User: What surface of the target, bacterial calpastatin, does this 68-residue minibinder cover?

Target: MPLPDFPYFICLTMPQKLDLQRFLDAQQRDYATALDEIRAGRKRTHWMWYVFPQMQGLGYSETARFYAIQNRQEAEAYLKHPVLGPHLREISAALLTLESTDATRIMGSPDDLKLRSSMTLFAALEGADPVFQRVLDKFFGGEPDEKTRQILRQNP

Starting binder: EESLAERLLKASRAFKRVALKVRARLSEGERKAFDKLMKKVVPALSDFIDWVGQKEEEEEEAEEEEEQ

Backbone model:
Amino acid sequence: MPLPDFPYFICLTMPQKLDLQRFLDAQQRDYATALDEIRAGRKRTHWMWYVFPQMQGLGYSETARFYAIQNRQEAEAYLKHPVLGPHLREISAALLTLESTDATRIMGSPDDLKLRSSMTLFAALEGADPVFQRVLDKFFGGEPDEKTRQILRQNP
Amino acid sequence: EESLAERLLKASRAFKRVALKVRARLSEGERKAFDKLMKKVVPALSDFIDWVGQKEEEEEEAEEEEEQ
Repeated sequence: MPLPDFPYFICLTMPQKLDLQRFLDAQQRDYATALDEIRAGRKRTHWMWYVFPQMQGLGYSETARFYAIQNRQEAEAYLKHPVLGPHLREISAALLTLESTDATRIMGSPDDLKLRSSMTLFAALEGADPVFQRVLDKFFGGEPDEKTRQILRQNP
Repeated sequence: EESLAERLLKASRAFKRVALKVRARLSEGERKAFDKLMKKVVPALSDFIDWVGQKEEEEEEAEEEEEQ
């Protein structure tokens, strides 16, 4: 019997080799909705894990673990990817257009903390687009997620 | 011993296994309705588990600071 097409059951029955395709598949369904919600100033549906990914070691759910960025090399490949990189820059820039500086109001909890972790990760990469640091400045007083920095230091 | 977030993760896996057994007994049209429901249920459960895990981490960090 074939498994459902949704990523929500992927981790239940099969070991997986993780690659960037998992982000592409999820964003093909949900990226436009995510961008619309951010531009409207309020996240209303579930897309955080694969639109603002964070480092492995931070999430608790199966979904968070499946979409976790495994290492620095994957984060770099994500930013260089011709679809994923522009999407991340675009939706991060959309956050900067909002009048609100209240990440919890826009994202909810704990997605506000996932946003901080994601922006910390991508801001730490060589040649990083300044948009990620600008999101940290606007919503988090420029304070990075220290757990993310520690993980990156332990896995250079 | 085992954190509440980890206990919830195990419970969610058991829930998903039973849910797939239900799905297997459904007609094609019923499976479409099942999948629509699961698209709402499973992400919300994942959000809840992540929320609980974050709260437990904050409590653990506060306890370590008090011990110093």

Advisor: Binder helix 1 lies against the target's N-terminal region and Glu62. Helix 2 runs from target Phe6 and Tyr8, across His46, Trp49 and the Tyr60 loop, to Pro110, Lys114 and Lys147. All structures and binding effects here are computed rather than measured.

User: What does Arg13→Gln do in helix 1?

Advisor: Predicted binding is essentially unchanged, so the parent sequence stays. Glutamine trades a salt bridge with target Glu62 for a hydrogen bond and leaves Leu12, but also removes a positive charge near target Arg65. Binder Lys16 takes over the bridge, perhaps compensating.

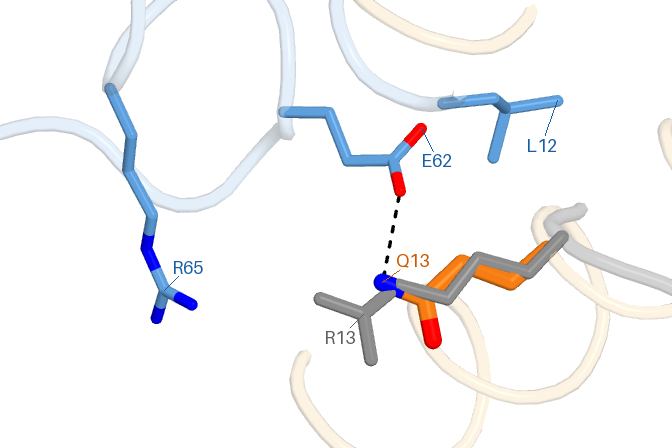
Arg13→Gln, with the old side chain gray, the new one orange, and target Leu12, Glu62 and Arg65 blue. In every panel, a dashed line is a polar contact in that particular model; the text follows the consensus of the predictions, so the two can differ.

User: And Pro43→Phe in helix 2?

Advisor: This variant is strongly favored by the calculation and becomes the parent sequence. Phenylalanine keeps proline's contacts with target His46 and Trp49, gives up Tyr8, and reaches Phe9, Tyr50 and Thr63. Both fuller packing against this aromatic patch and removal of a helix-straining proline may contribute.

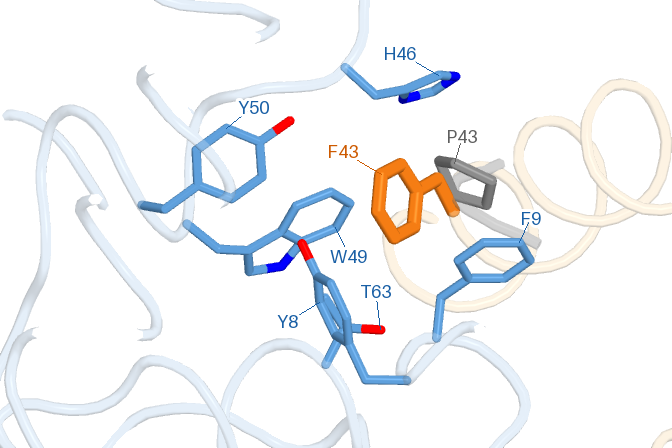
Pro43→Phe with target Phe9, His46, Trp49, Tyr50 and Thr63.

User: What about Phe43→Leu/Asp47→Trp?

Advisor: The pair is expected to enhance affinity, and both replacements enter the parent sequence. Leu43 retains only target His46 and Trp49. Binder Asp47 hydrogen-bonds to His46 but sits near the target's negative Asp111, whereas tryptophan lies against His46, Trp49 and Pro110 and hydrogen-bonds to the Ser109 backbone. Added packing and less repulsion are plausible reasons, though neither replacement is tested alone.

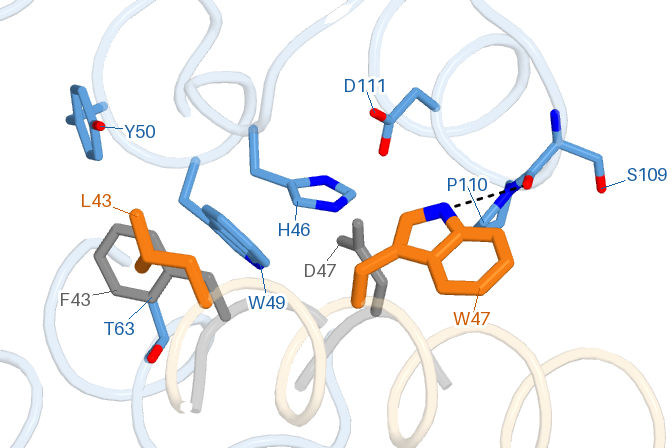
Phe43→Leu/Asp47→Trp with target His46, Trp49, Ser109, Pro110 and Asp111.

User: How does Gln54→Tyr fare, further along helix 2?

Advisor: The calculation has no clear preference, so glutamine stays. Tyrosine keeps target Pro110 and Leu113, adds Tyr60 and Lys114, and hydrogen-bonds to the target's own Gln54. Binder Trp47 meanwhile loses its bond to target Ser109.

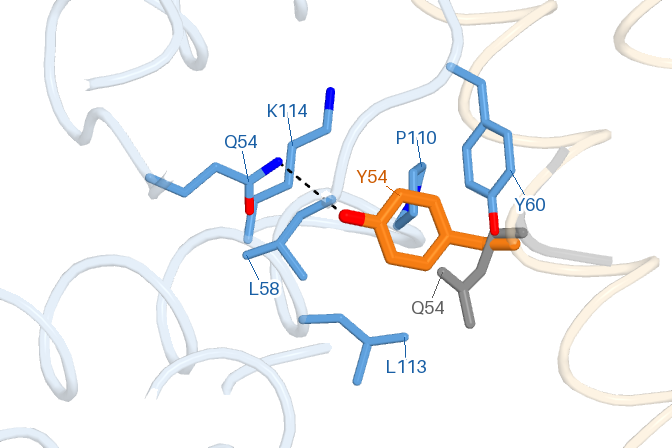
Binder Gln54→Tyr with target Gln54, Tyr60, Pro110, Leu113 and Lys114.

User: And Ser46→Glu?

Advisor: Predicted binding is reduced, and serine is retained. Both side chains touch target Trp49 and hydrogen-bond to Thr63. Glutamate adds bonds to the target backbone at Glu62 and Thr63, while binder Trp47 loses its Ser109 bond. Burying a longer, charged side chain mid-interface may cost more than the new bonds return.

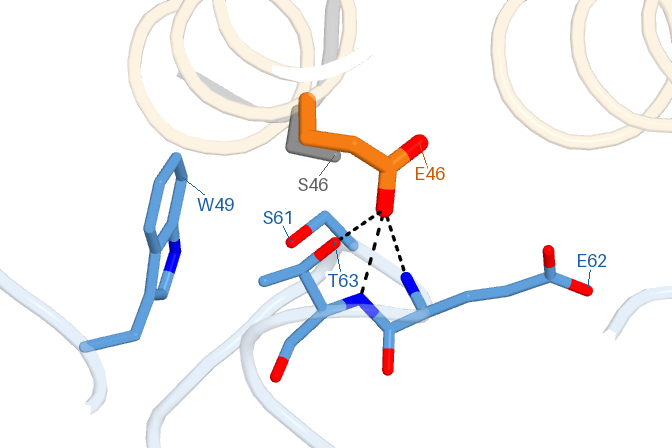
Ser46→Glu with target Trp49, Ser61, Glu62 and Thr63.

User: What happens with Lys36→Glu/Gln54→Tyr?

Advisor: Expected affinity stays about the same, and neither replacement is kept. Binder position 36 has no lasting target contact either way. Tyr54 makes the same additions as before, this time without costing Trp47 its bond, so that loss alone seems not to explain tyrosine's lack of benefit.

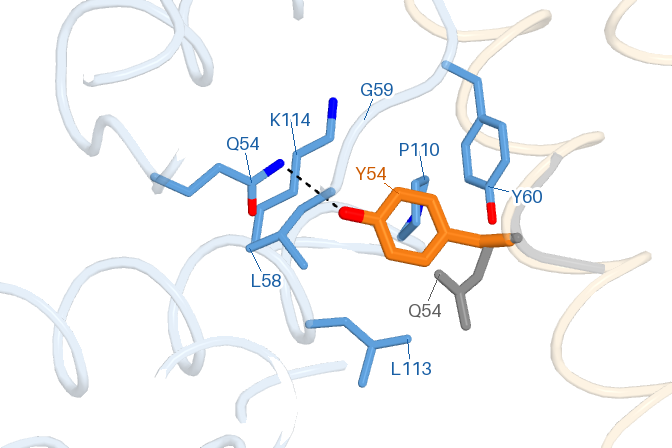
Binder Gln54→Tyr with target Gln54, Gly59, Tyr60, Leu113 and Lys114.

User: And Arg7→Lys/Gln54→Tyr?

Advisor: This variant is neither favored nor disfavored by the calculation, leaving the parent sequence in place. Neither arginine nor lysine at position 7 of helix 1 steadily engages the target, and Tyr54's wider contacts again bring no predicted gain.

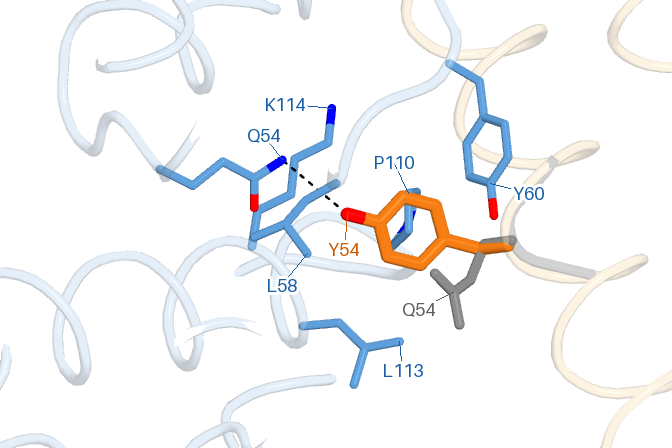
Binder Gln54→Tyr with target Gln54, Leu58, Tyr60, Pro110 and Lys114.

User: What does Trp51→Leu do?

Advisor: Predicted binding holds level, and tryptophan stays. Leucine still covers target Pro110 and also meets Ser109, although binder Met38 and Lys39 lose contact with target Phe9 and Tyr8, respectively. The large ring appears dispensable here.

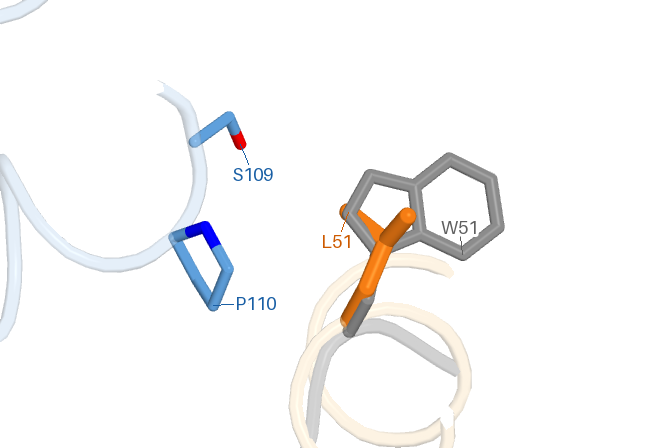
Trp51→Leu with target Ser109 and Pro110.

User: How about Arg13→Asn?

Advisor: It is expected to bind about as well as the parent sequence and is not adopted. Arginine touches target Cys11 and pairs with Glu62, while asparagine only grazes Glu62. Relief from repulsion by target Arg65 may offset the lost attraction.

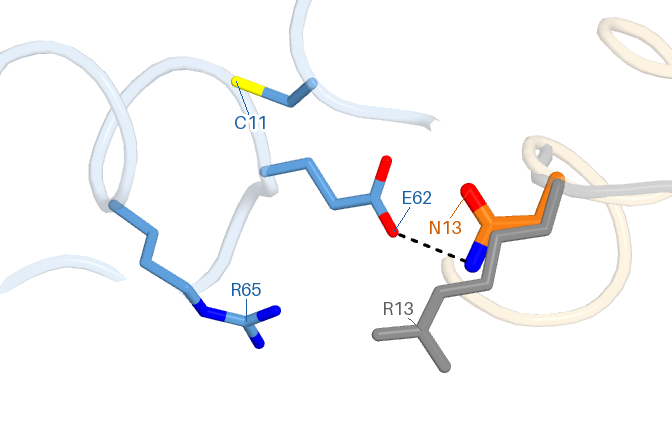
Arg13→Asn with target Cys11, Glu62 and Arg65.

User: And Arg13→Tyr/Gly53→Lys?

Advisor: This variant is expected to be a much weaker binder and is set aside. The binder shifts on the target, and neither new residue holds a contact. Arg13's salt bridge to target Glu62 and Gly53's backbone hydrogen bond to target Tyr60 disappear, and binder Leu9, Leu20 and Met38 lose packing. Glycine may allow a close approach that lysine blocks, but tyrosine could also be responsible.

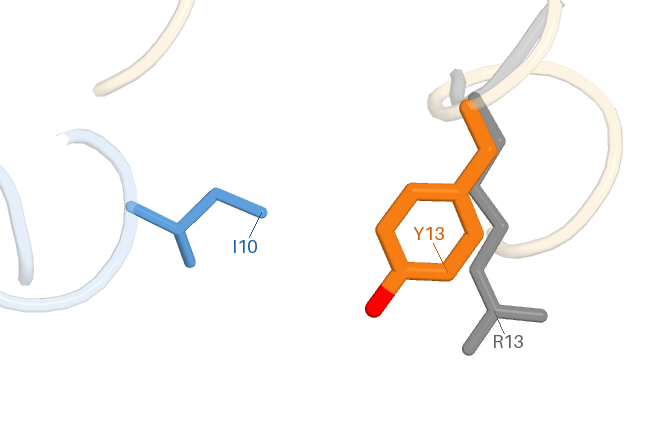
Arg13→Tyr with target Ile10, the old binder overlaid on the new pose.

User: What about Leu20→Trp/Ile49→Tyr?

Advisor: The pair is expected to reduce affinity, so it is dropped. In helix 1, position 20 swaps target Phe9 and Leu12 for Pro2 and Ile10. In helix 2, position 49 keeps target Ser61 but loses Tyr60. Binder Gly53 also loses its Tyr60 bond, and Lys39 and Val42 leave target Tyr8. The bulkier rings may disturb the fit, though their effects cannot be separated.

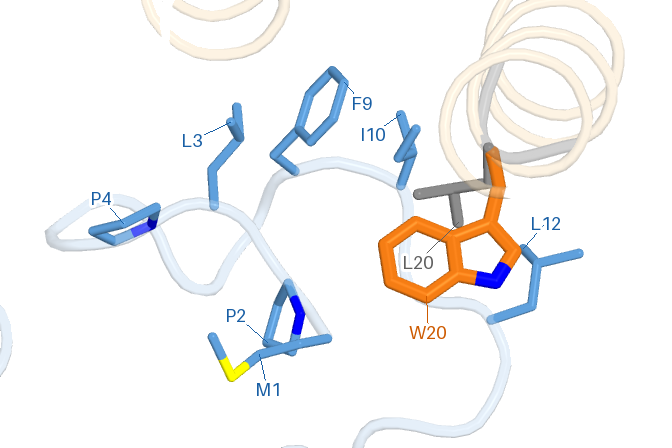
Leu20→Trp with target Pro2, Phe9, Ile10 and Leu12.

User: How does Glu57→Ala fare?

Advisor: Computed binding is about the same, and glutamate remains. Alanine gives up a hydrogen bond to target Tyr60 and a salt bridge to Lys147, merely brushing Tyr60. These polar links toward the end of helix 2 apparently add little.

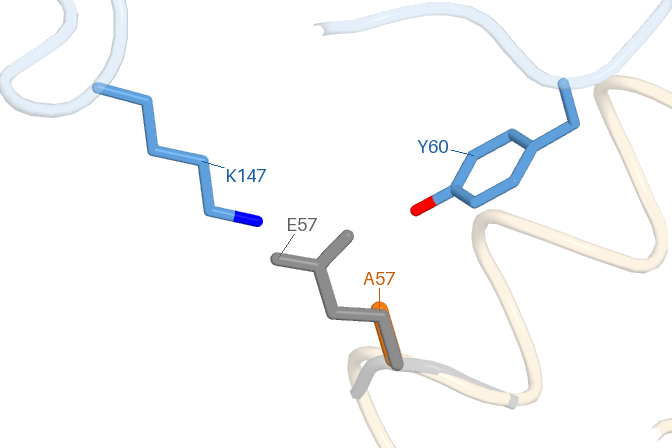
Glu57→Ala with target Tyr60 and Lys147.

User: And Leu20→Phe?

Advisor: The calculation treats it as neutral, so leucine stays. Phenylalanine maintains contact with target Phe9 but loses Leu12, suggesting that this hydrophobic spot accepts a ring without rewarding it.

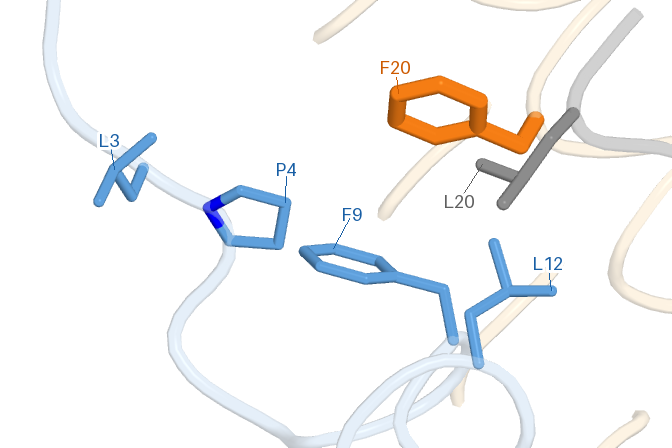
Leu20→Phe with target Leu3, Pro4, Phe9 and Leu12.

User: What does Arg13→Gln/Lys39→Gln do?

Advisor: Predicted binding is effectively unchanged, as is the parent sequence. Gln13 again hydrogen-bonds to target Glu62. Position 39 exchanges packing against target Tyr8 and a salt bridge with Asp30 for contact with Phe9 and a hydrogen bond to Arg29. Binder Leu20 and Val42 lose some packing, which the new contacts may balance.

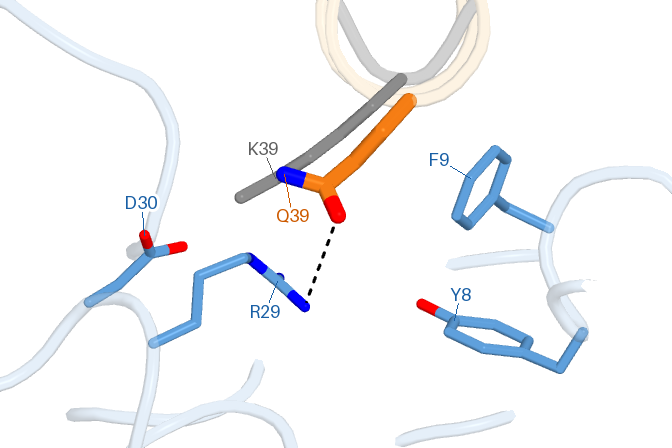
Lys39→Gln with target Tyr8, Phe9, Arg29 and Asp30.

User: And Lys39→Met/Val42→Met?

Advisor: No clear change in affinity is expected, and neither is carried forward. Met39 leaves target Tyr8 and Asp30 for Pro7 and Arg29, while position 42 moves from target Tyr8 to Phe9. This stretch of helix 2 seems to have several comparable ways to pack.

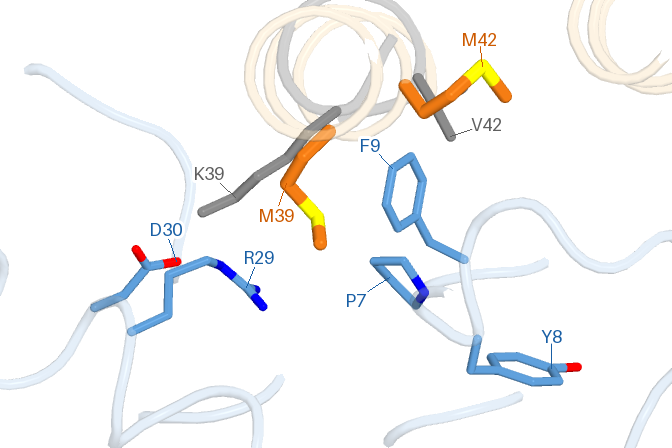
Lys39→Met/Val42→Met with target Pro7, Tyr8, Phe9, Arg29 and Asp30.

User: What about Arg31→Pro?

Advisor: Predicted binding is similar, so arginine is retained. It only skims target Met1, and proline makes no persistent contact. Lying early in helix 2 may make proline tolerable here.

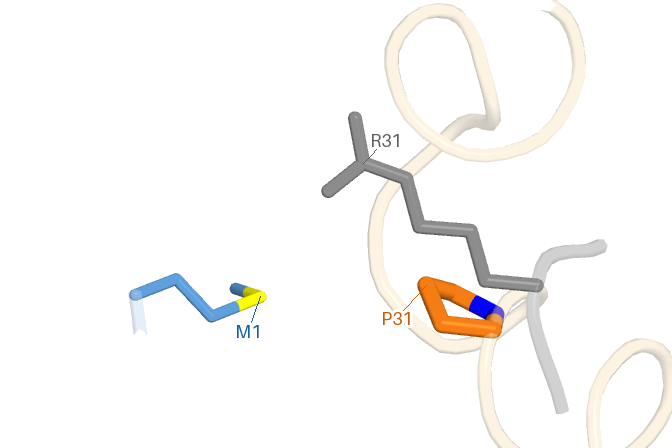
Arg31→Pro with target Met1.

User: Which design is best overall, and what does this target want from a binder?

Advisor: The best carries Pro43→Leu/Asp47→Trp relative to the start and is expected to be a much stronger binder.

Final binder: EESLAERLLKASRAFKRVALKVRARLSEGERKAFDKLMKKVVLALSWFIDWVGQKEEEEEEAEEEEEQ

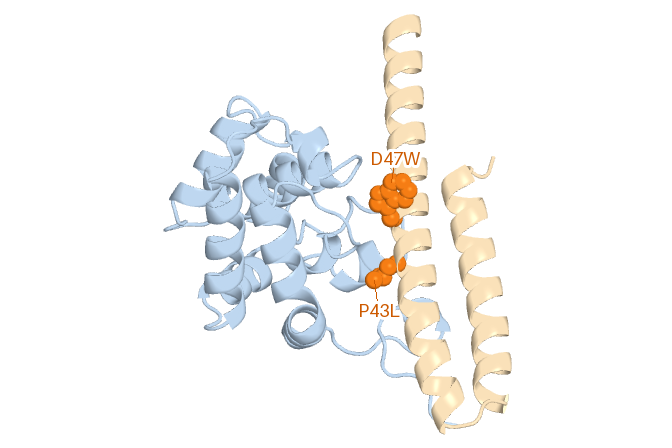
The final complex, with the target pale blue, the binder pale orange, and side chains that differ from the start as orange spheres.

The predictions favor hydrophobic side chains over target His46, Trp49 and Pro110: phenylalanine instead of proline at binder position 43 or, better still, Leu43 together with Trp47. Nearby, they prefer small, polar Ser46 to glutamate. Binder Asp50, never varied, bonds to target Trp49, Ser61 and Lys114, while Ile49 and Gly53 hold target Tyr60.

The calculations argue against the bulkier pairs Arg13→Tyr/Gly53→Lys and Leu20→Trp/Ile49→Tyr, both of which lose the Gly53 bond. The salt bridges from binder positions 13, 39 and 57 appear replaceable, and extra contacts from position 54 bring no predicted benefit.